The target is an Sm domain-containing protein from Sulfolobaceae.

Target sequence: MSDAKIVLENLLDKSILIIVRWDIRIKGTLKGFDNHLNVLLTDAEEIIDETKSRKLGTIVIRGDSITYIYAVE

Starting nanobody, numbered sequentially along the chain: QVQLVESGGGSVQAGGSLRLSCAASGSISSFDLMGWYRQAPGKQRELVAAILSDGFALYADFVKGRFTISRDNAKNTVYLQMNSLKPEDTAVYYCKAQKGLVPRGGTLVDYWGQGTQVTVSS

Here is the predicted structure of the unmutated complex.
């Protein structure tokens, strides 16, 4: 099993920050993922700057659009 | 080998200011995210602020503009300027450095400091 899946298993139910293409930044709670590293986030929000965010709710992010994943909790 | 060393903690009266510093020893050009967490007695550790290598900063809601995170990439150092301190800010403050997961073959690596005590008295 790839190291990425092991990392994601350890991040279940934690807040993560995902950087997607074009430097879009999404924070949310990791609730699931699949073998293609598509990820399910709840309470997700796009972080625009220090004071501004946009609520996204429950979303799936395609694995092929993800540049980086950080643990923030 | 990487070690994180916090400094700048101490005791201060409510309304005061402190500046925390966290220097990484060792050569890590891949510190993507650095940040500050805190833990008060009997409470869970919580994010205070984090900053990416490009300067993008993220703050917990309780900060409310009172704290400012910054970093000096040449020195591998992150700072937390804490203003308008309240007794509720009393905690051990921990520095974290993280190399983020790159999907498709990447791994996630965390480094933590030992913590520095901040005490804010009424």
């Amino acid at each position: 099993m790839s190291d990425a899946k092991i990392v994601l298993e350890n991040l279940l139910d934690k807040s993560i920050l995902i950087i997607v293409r074009w430097d879009i930044r999404i924070k949310g709670t990791l609730k699931g993922f699949d073998n293609h590293l598509n990820v399910l986030l709840t309470d997700a929000e796009e972080i625009i700057d220090e004071t501004k965010s946009r609520k996204l709710g429950t979303i799936v992010i395609r694995g092929d659009s993800i540049t980086y994943i950080y643990a923030v909790e | 080998q990487v070690q994180l060393v916090e400094s700048g903690g101490g005791s201060v009266q409510a309304g005061g200011s402190l500046r925390l510093s966290c220097a990484a020893s060792g050569s890590i050009s891949s510190f993507d995210l650095m940040g500050w967490y805190r833990q008060a007695p009997g409470k869970q550790r919580e994010l205070v602020a984090a900053i990416l290598s490009d300067g993008f900063a993220l703050y917990a809601d309780f900060v409310k503009g009172r704290f400012t995170i910054s970093r000096d990439n040449a020195k591998n150092t992150v700072y937390l300027q804490m203003n308008s301190l309240k007794p509720e800010d009393t905690a051990v403050y921990y520095c974290k450095a993280q190399k983020g997961l790159v999907p498709r073959g990447g791994t996630l690596v965390d480094y933590w400091g030992q913590g520095t005590q901040v005490t804010v008295s009424s």

Every structure and binding outcome here was computed, and none was measured.

## Trial 1: Positions 32 and 56

The first trial made Asp32→Leu/Phe56→Asp in the starting nanobody, which served as the parent, the best design so far. Asp32 in CDR1 had no steady target contact, while Phe56 in CDR2 lay against the target's Arg25 and Ile47. Where these changes were made, predicted affinity fell sharply, and the parent was kept. The variant could not be placed reliably on the target. Aspartate probably made a poor neighbor for Ile47, although neither change was tested alone.

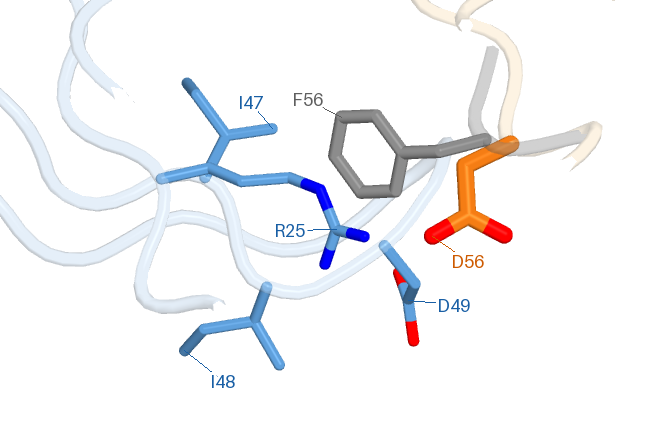
Phe56→Asp, overlaid on the parent's pose near Arg25 and Ile47, with the old side chain gray, the new one orange and target residues blue. These views use one predicted model apiece and draw its polar contacts as dashes; only those that persist from model to model count as bonds in the text.

## Trial 2: Position 101

Leu101→Pro altered a CDR3 residue that touched the target's Ala4, Val7, Leu8 and Ile69 and shared a backbone hydrogen bond with Ile69. The prediction: a far worse binder, which was set aside. No dependable binding mode emerged. Proline lacks an amide hydrogen and leucine's reach, so it may have compromised both the backbone pairing and the hydrophobic fit.

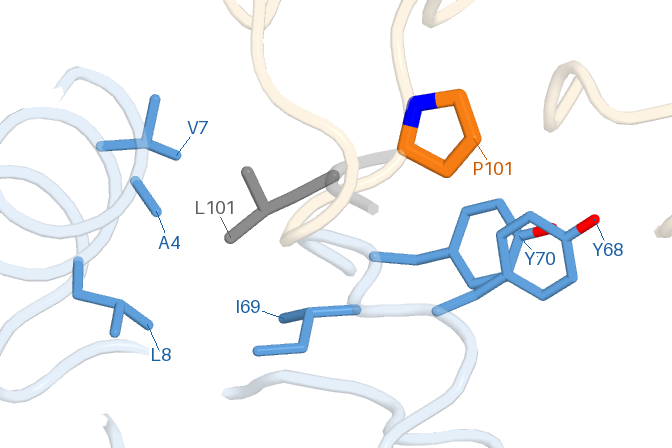
Leu101→Pro beside the target's Ala4, Val7, Leu8 and Ile69.

## Trial 3: Position 31

Phe31→Ser replaced a CDR1 ring that had no consistent contact with the target. Once the binder took on this change, its predicted engagement was enhanced, and the variant became the parent. Ser31 rested against the target's Tyr68 and hydrogen-bonded through its backbone to Tyr70. A small polar side chain may have let the loop settle more comfortably beside these tyrosines.

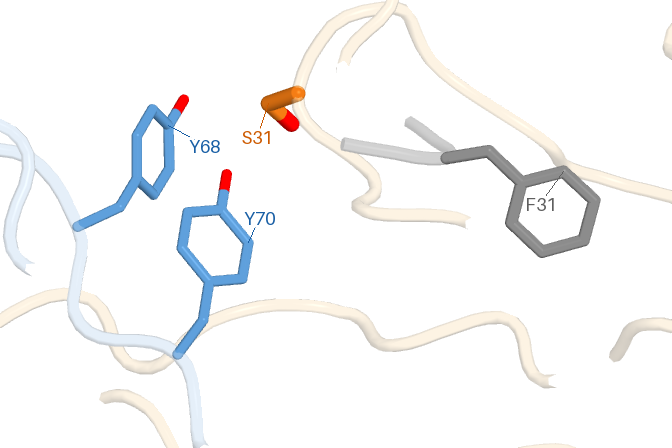
Phe31→Ser near the target's Tyr68 and Tyr70, with the earlier binder overlaid on the variant's pose.

## Trial 4: Position 98

Gln98→Ser shortened a CDR3 residue that contacted the target's Tyr70 and Ala71 and hydrogen-bonded to the Ala71 backbone. The takeaway was that modelled binding deteriorated badly, so the parent stood.

Ser98 only grazed Tyr70, probably being too short to make the hydrogen bond. Elsewhere, the binder's Leu47 left Val72 and its Leu108 left Tyr70, while its Tyr37 and Leu58 picked up Val72 and Lys27, respectively. Its Asp54 also approached the target's like-charged Asp23. These shifts suggested that glutamine helped position the whole binder.

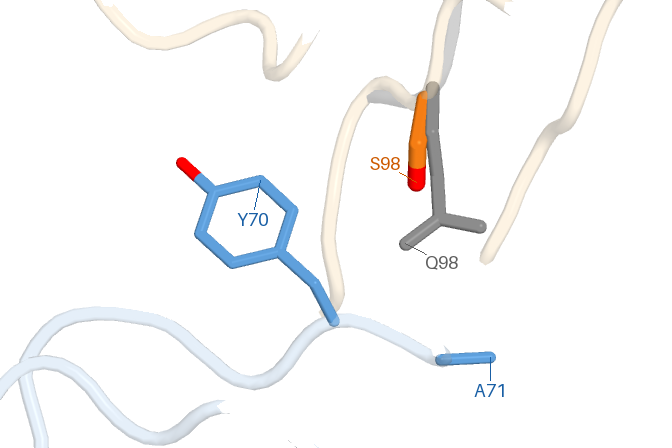
Gln98→Ser beside the target's Tyr70 and Ala71.

## Trial 5: Position 33

Leu33→Arg changed a CDR1 side chain that leaned on the target's Tyr70. With arginine there, computed affinity dropped steeply, and the change was discarded. The variant's position on the target was uncertain. A long, charged side chain likely fitted poorly where leucine had offered the ring a compact nonpolar surface.

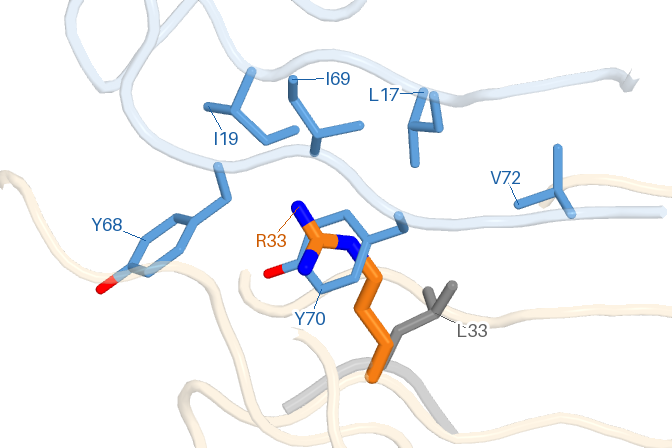
Leu33→Arg, overlaid on the parent's pose near the target's Leu17, Ile19 and Tyr70.

## Trial 6: Position 108

Leu108→Met involved a CDR3 residue lying between the target's Val7 and Tyr70. The computed verdict: a better binder, adopted as the parent. Met108 kept those neighbors and also reached the target's Leu11 and Ile69. Its longer, unbranched side chain probably adapted more closely to the nonpolar surface between helix and strand.

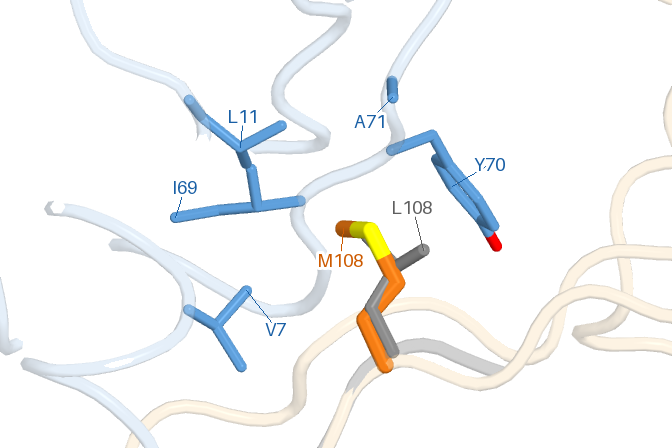
Leu108→Met among the target's Val7, Leu11, Ile69 and Tyr70.

## Trial 7: Position 101

Leu101→His returned to the leucine seated among the target's Ala4, Val7, Leu8 and Ile69. When the binder carried histidine, its expected engagement was severely impaired, and leucine was retained. His101 preserved the backbone hydrogen bond and still touched Ala4 and Val7, but no longer nestled against Leu8 or Ile69. Backbone pairing was apparently insufficient with a flat, polar ring in this hydrophobic site.

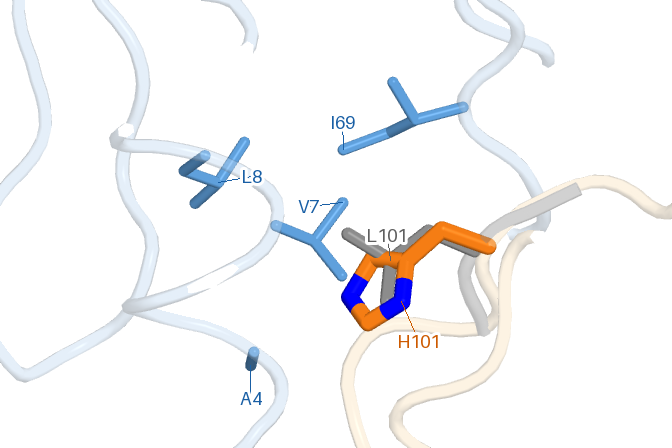
Leu101→His with the target's Ala4, Val7, Leu8 and Ile69.

## Trial 8: Position 98

Gln98→Val replaced the amide that bonded to the target's Ala71 backbone beside Tyr70. The upshot was a large deterioration in predicted binding, and the parent was unchanged. No reliable complex was obtained. Valine is short and has no side-chain hydrogen-bond donor, so it presumably could not take over glutamine's role.

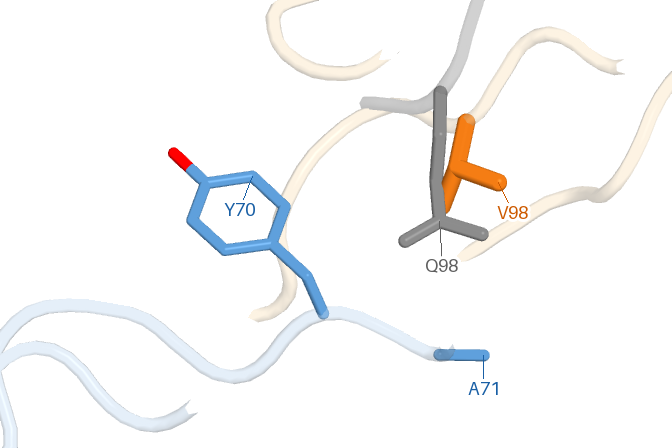
Gln98→Val near the target's Tyr70 and Ala71.

## Trial 9: Position 58

Leu58→Ile moved the branch point of a CDR2 side chain touching the target's Ile47 and Val72. Where this change was made, predicted affinity was roughly preserved, and the parent stayed in place. Ile58 kept Val72 but lost Ile47, and the binder's Met108 lost its contact with Ile69. Neither lost contact seemed essential, and either aliphatic shape appeared to serve at position 58.

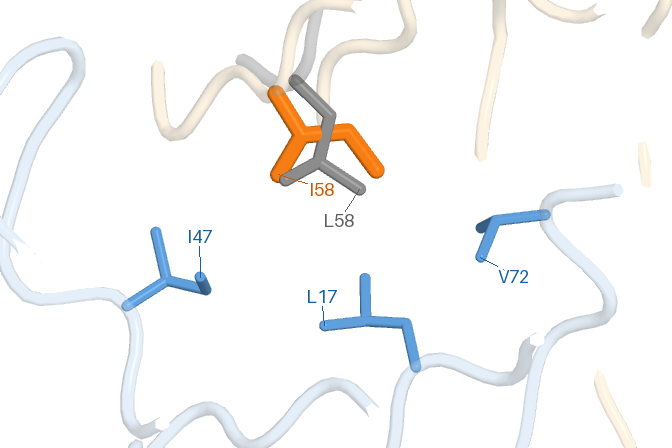
Leu58→Ile near the target's Leu17, Ile47 and Val72.

## Trial 10: Positions 96 and 107

Lys96→Tyr/Thr107→Ser changed CDR3 where Lys96 brushed the target's Ala71 and Thr107 rested on its Asp3. The modelled result: a much worse binder, not carried forward. Tyr96 still only skimmed Ala71, and Ser107 made glancing contact with Asp3 and Val7. These small differences did not explain so large a decline. The loop's own shape may have suffered, but the effects of the two changes could not be separated.

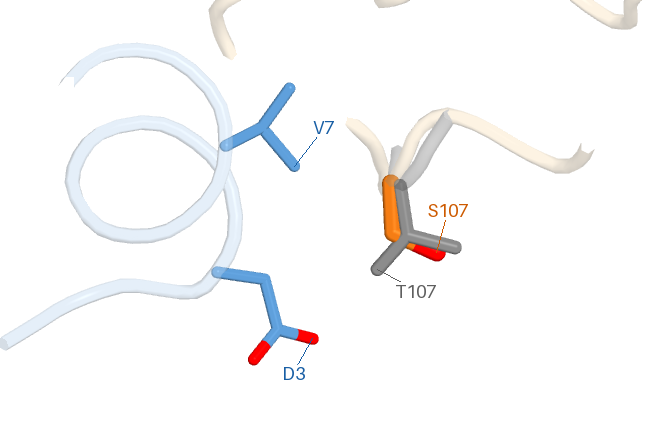
Thr107→Ser near the target's Asp3 and Val7.

## Trial 11: Position 31

Ser31→Phe restored the starting residue where serine touched the target's Tyr68 and made a backbone hydrogen bond to Tyr70. With the ring back, the binder's predicted engagement was impaired, so serine stayed. Phe31 made the same contacts, while the binder's Met108 lost Ile69, a loss tolerated in trial 9. The preference for serine thus held in a second background, but the contacts did not account for it.

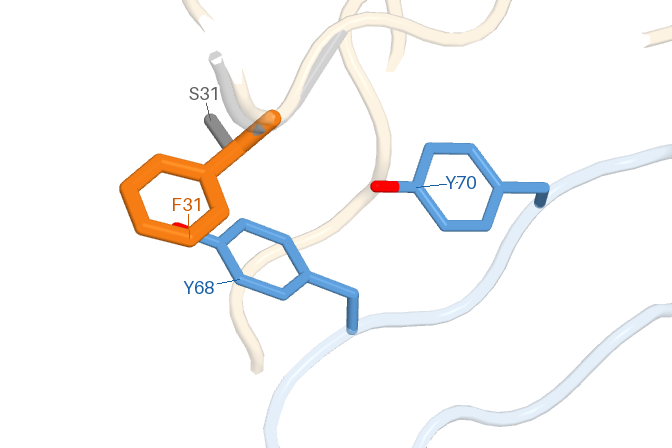
Ser31→Phe beside the target's Tyr68 and Tyr70.

## Trial 12: Positions 59 and 101

Tyr59→Arg/Leu101→Ile paired changes in CDR2 and CDR3. Tyr59 had lain against the target's Glu50, and Leu101 against its Ala4, Val7, Leu8 and Ile69. The takeaway was that computed binding deteriorated greatly, and both changes were dropped.

Arg59 only brushed Glu50 and Thr51, forming no salt bridge. Ile101 kept Val7, Ile69 and the backbone bond but lost Ala4 and Leu8. Branching closer to the backbone may have spoiled the fit, though Arg59 could also have contributed.

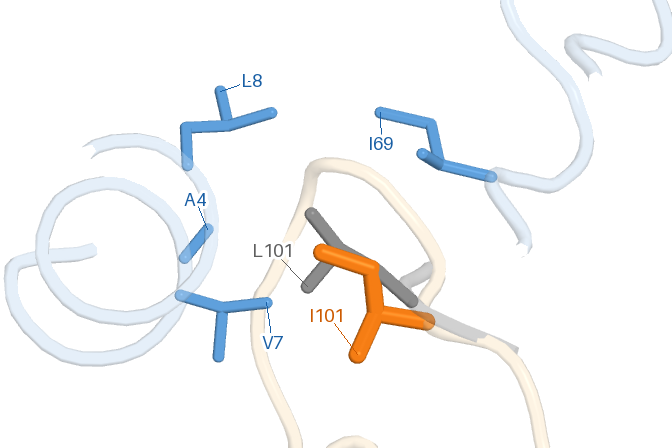
Leu101→Ile with the target's Ala4, Val7, Leu8 and Ile69.

## Trial 13: Positions 102 and 106

Val102→Glu/Gly106→Ala altered CDR3, where Val102 contacted the target's Tyr68 and Gly106 lightly touched its Asp3 and Ala4. Where both changes were made, predicted affinity climbed, and the variant became the parent.

Glu102 stayed against Tyr68, and Ala106 had no steady target contact. The binder's Leu58, Tyr59 and Met108 lost Ile47, Glu50 and Ile69, respectively, so added contacts did not explain the gain. Glutamate may have covered the ring while exposing its charge to water, or alanine may have stiffened the loop; neither change could be credited alone.

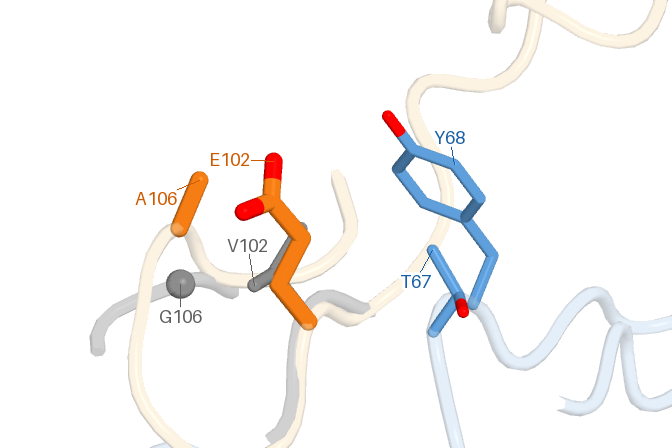
Val102→Glu/Gly106→Ala, shown with the target's Thr67 and Tyr68.

## Trial 14: Position 102

Glu102→Asp removed a methylene from the side chain lying along the target's Tyr68. The prediction: a worse binder, so glutamate was kept. Asp102 still touched Tyr68 and carried the same charge, which pointed to length as the difference. The shorter chain may have offered the ring less nonpolar surface and held the carboxylate too close.

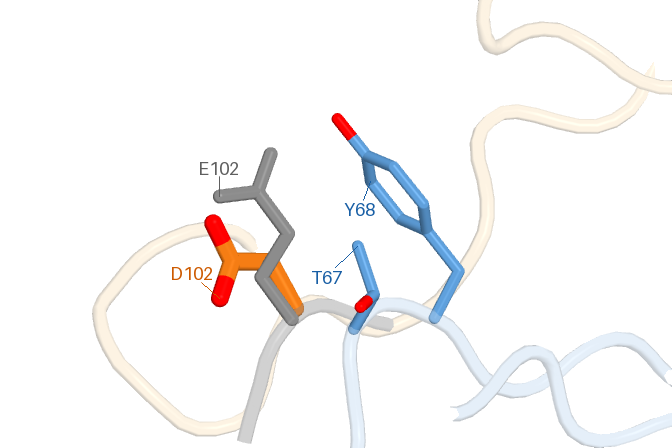
Glu102→Asp beside the target's Thr67 and Tyr68.

## Trial 15: Positions 52 and 103

Leu52→Asp/Pro103→Thr replaced a CDR2 leucine on the target's Tyr70 and a CDR3 proline on its Ile66. Once the binder took on this pair, its modelled engagement was heavily impaired, and the parent was retained.

Asp52 left Tyr70 and formed a salt bridge with Arg25. Thr103 touched Leu37 and Ile66 and hydrogen-bonded to the Ile66 backbone. The binder's Phe56 traded Leu17 and Ile47 for Asp49, while its Leu58 and Thr107 regained Ile47 and Asp3, respectively. The new polar bonds apparently could not offset lost hydrophobic contact or proline's rigidity, though either change could have been responsible.

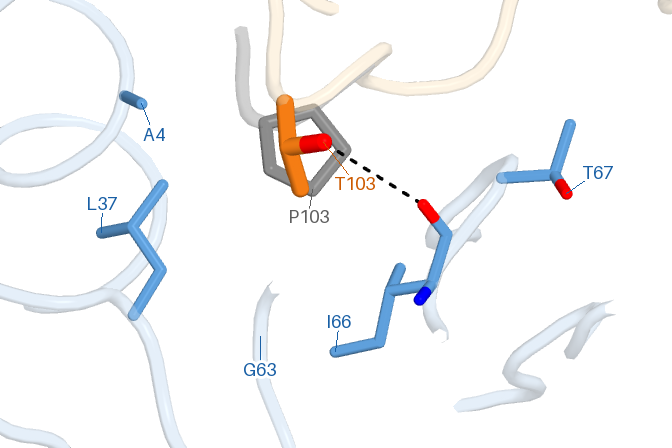
Pro103→Thr near the target's Leu37 and Ile66.

## Trial 16: Position 101

Leu101→Tyr put a larger side chain at the site formed by the target's Ala4, Val7, Leu8 and Ile69. The conclusion was that predicted binding deteriorated sharply, leaving the parent in place. Tyr101 kept the backbone bond and every neighbor except Leu8. Histidine and isoleucine had also missed Leu8, suggesting that the site needed leucine's particular shape more than bulk.

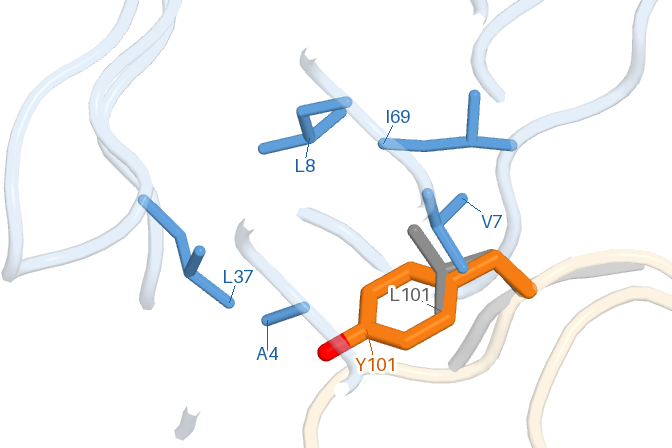
Leu101→Tyr among the target's Ala4, Val7, Leu8, Leu37 and Ile69.

## Trial 17: Position 56

Phe56→Leu replaced the CDR2 ring that contacted the target's Leu17, Arg25 and Ile47. With leucine there, expected affinity was essentially preserved, and the parent was kept. Leu56 held Arg25 and Ile47 and exchanged Leu17 for Asp49. An aromatic ring seemed unnecessary, provided a nonpolar side chain covered this patch.

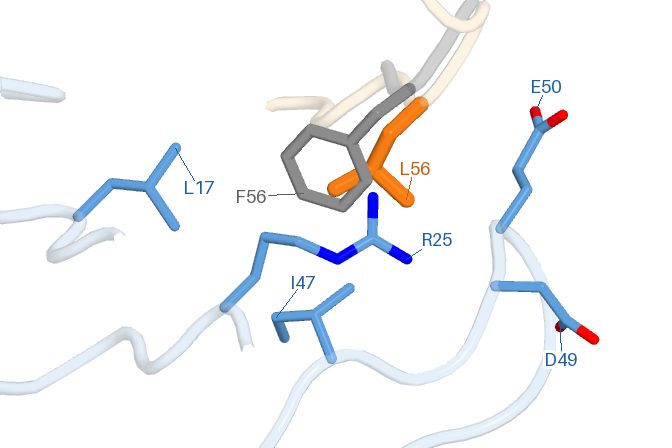
Phe56→Leu near the target's Leu17, Arg25, Ile47 and Asp49.

## Trial 18: Position 98

Gln98→Glu exchanged amide for carboxylate in the residue that touched the target's Tyr70 and hydrogen-bonded to its Ala71 backbone. The computed outcome: a far worse binder, which was not adopted. The variant found no convincing placement. Glutamate matches glutamine's size but, when charged, cannot donate a hydrogen bond. Together with serine and valine, it suggested that this position needed both reach and a donor.

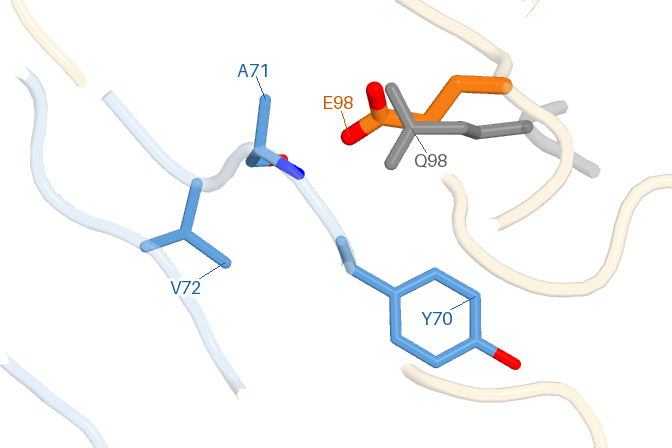
Gln98→Glu near the target's Tyr70, Ala71 and Val72.

## The resulting design

The best design was the variant from trial 13, carrying Phe31→Ser/Val102→Glu/Gly106→Ala/Leu108→Met. It was predicted to bind far better than the starting nanobody, and its interface was modelled with confidence.

Final sequence: QVQLVESGGGSVQAGGSLRLSCAASGSISSSDLMGWYRQAPGKQRELVAAILSDGFALYADFVKGRFTISRDNAKNTVYLQMNSLKPEDTAVYYCKAQKGLEPRGATMVDYWGQGTQVTVSS

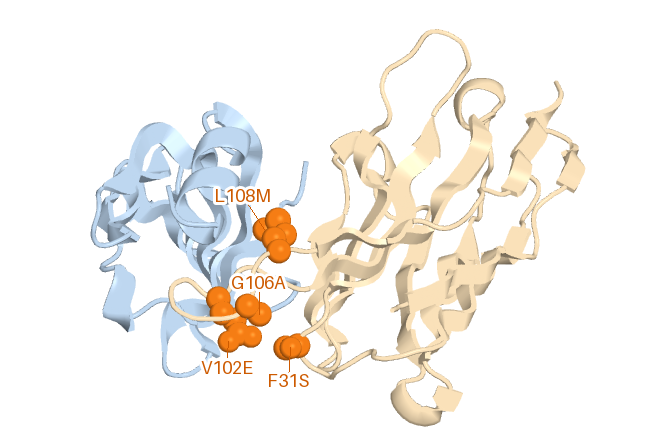
The whole final complex, with the target pale blue, the binder pale orange and side chains that differ from the start as orange spheres.

## What the predictions favored

The predictions favored a binder anchored along the target's strand from Tyr68 to Ala71 and the adjacent helix. Binder position 101 needed leucine, fitted against Ala4, Val7, Leu8 and Ile69 and paired with the Ile69 backbone. Position 98 needed glutamine, apparently for its hydrogen bond to the Ala71 backbone. Every variant altered at either position had much weaker predicted binding.

Around the target's Tyr70, the favored binder residues were nonpolar: Leu33, Leu52 and Met108, with methionine preferred to leucine at 108. Beside the target's Tyr68, serine was preferred to phenylalanine at binder position 31, and glutamate to aspartate at 102, with Glu102 having arrived alongside Ala106. Positions 56 and 58 were more forgiving, each accepting another hydrophobic side chain. The binder's Asp54 salt bridge to Arg25, its Pro103 against Ile66, and its framework Tyr37 and Leu47 against Glu73 and Val72 completed the interface, but none was tested alone.

The predictions argued against rings at 101, against shortening or charging position 98, and against arginine at 33. Less certainly, because the evidence came from paired changes, they disfavored aspartate at 52 or 56, changing 96 and 107 together, and giving up hydrophobic fit for additional polar bonds.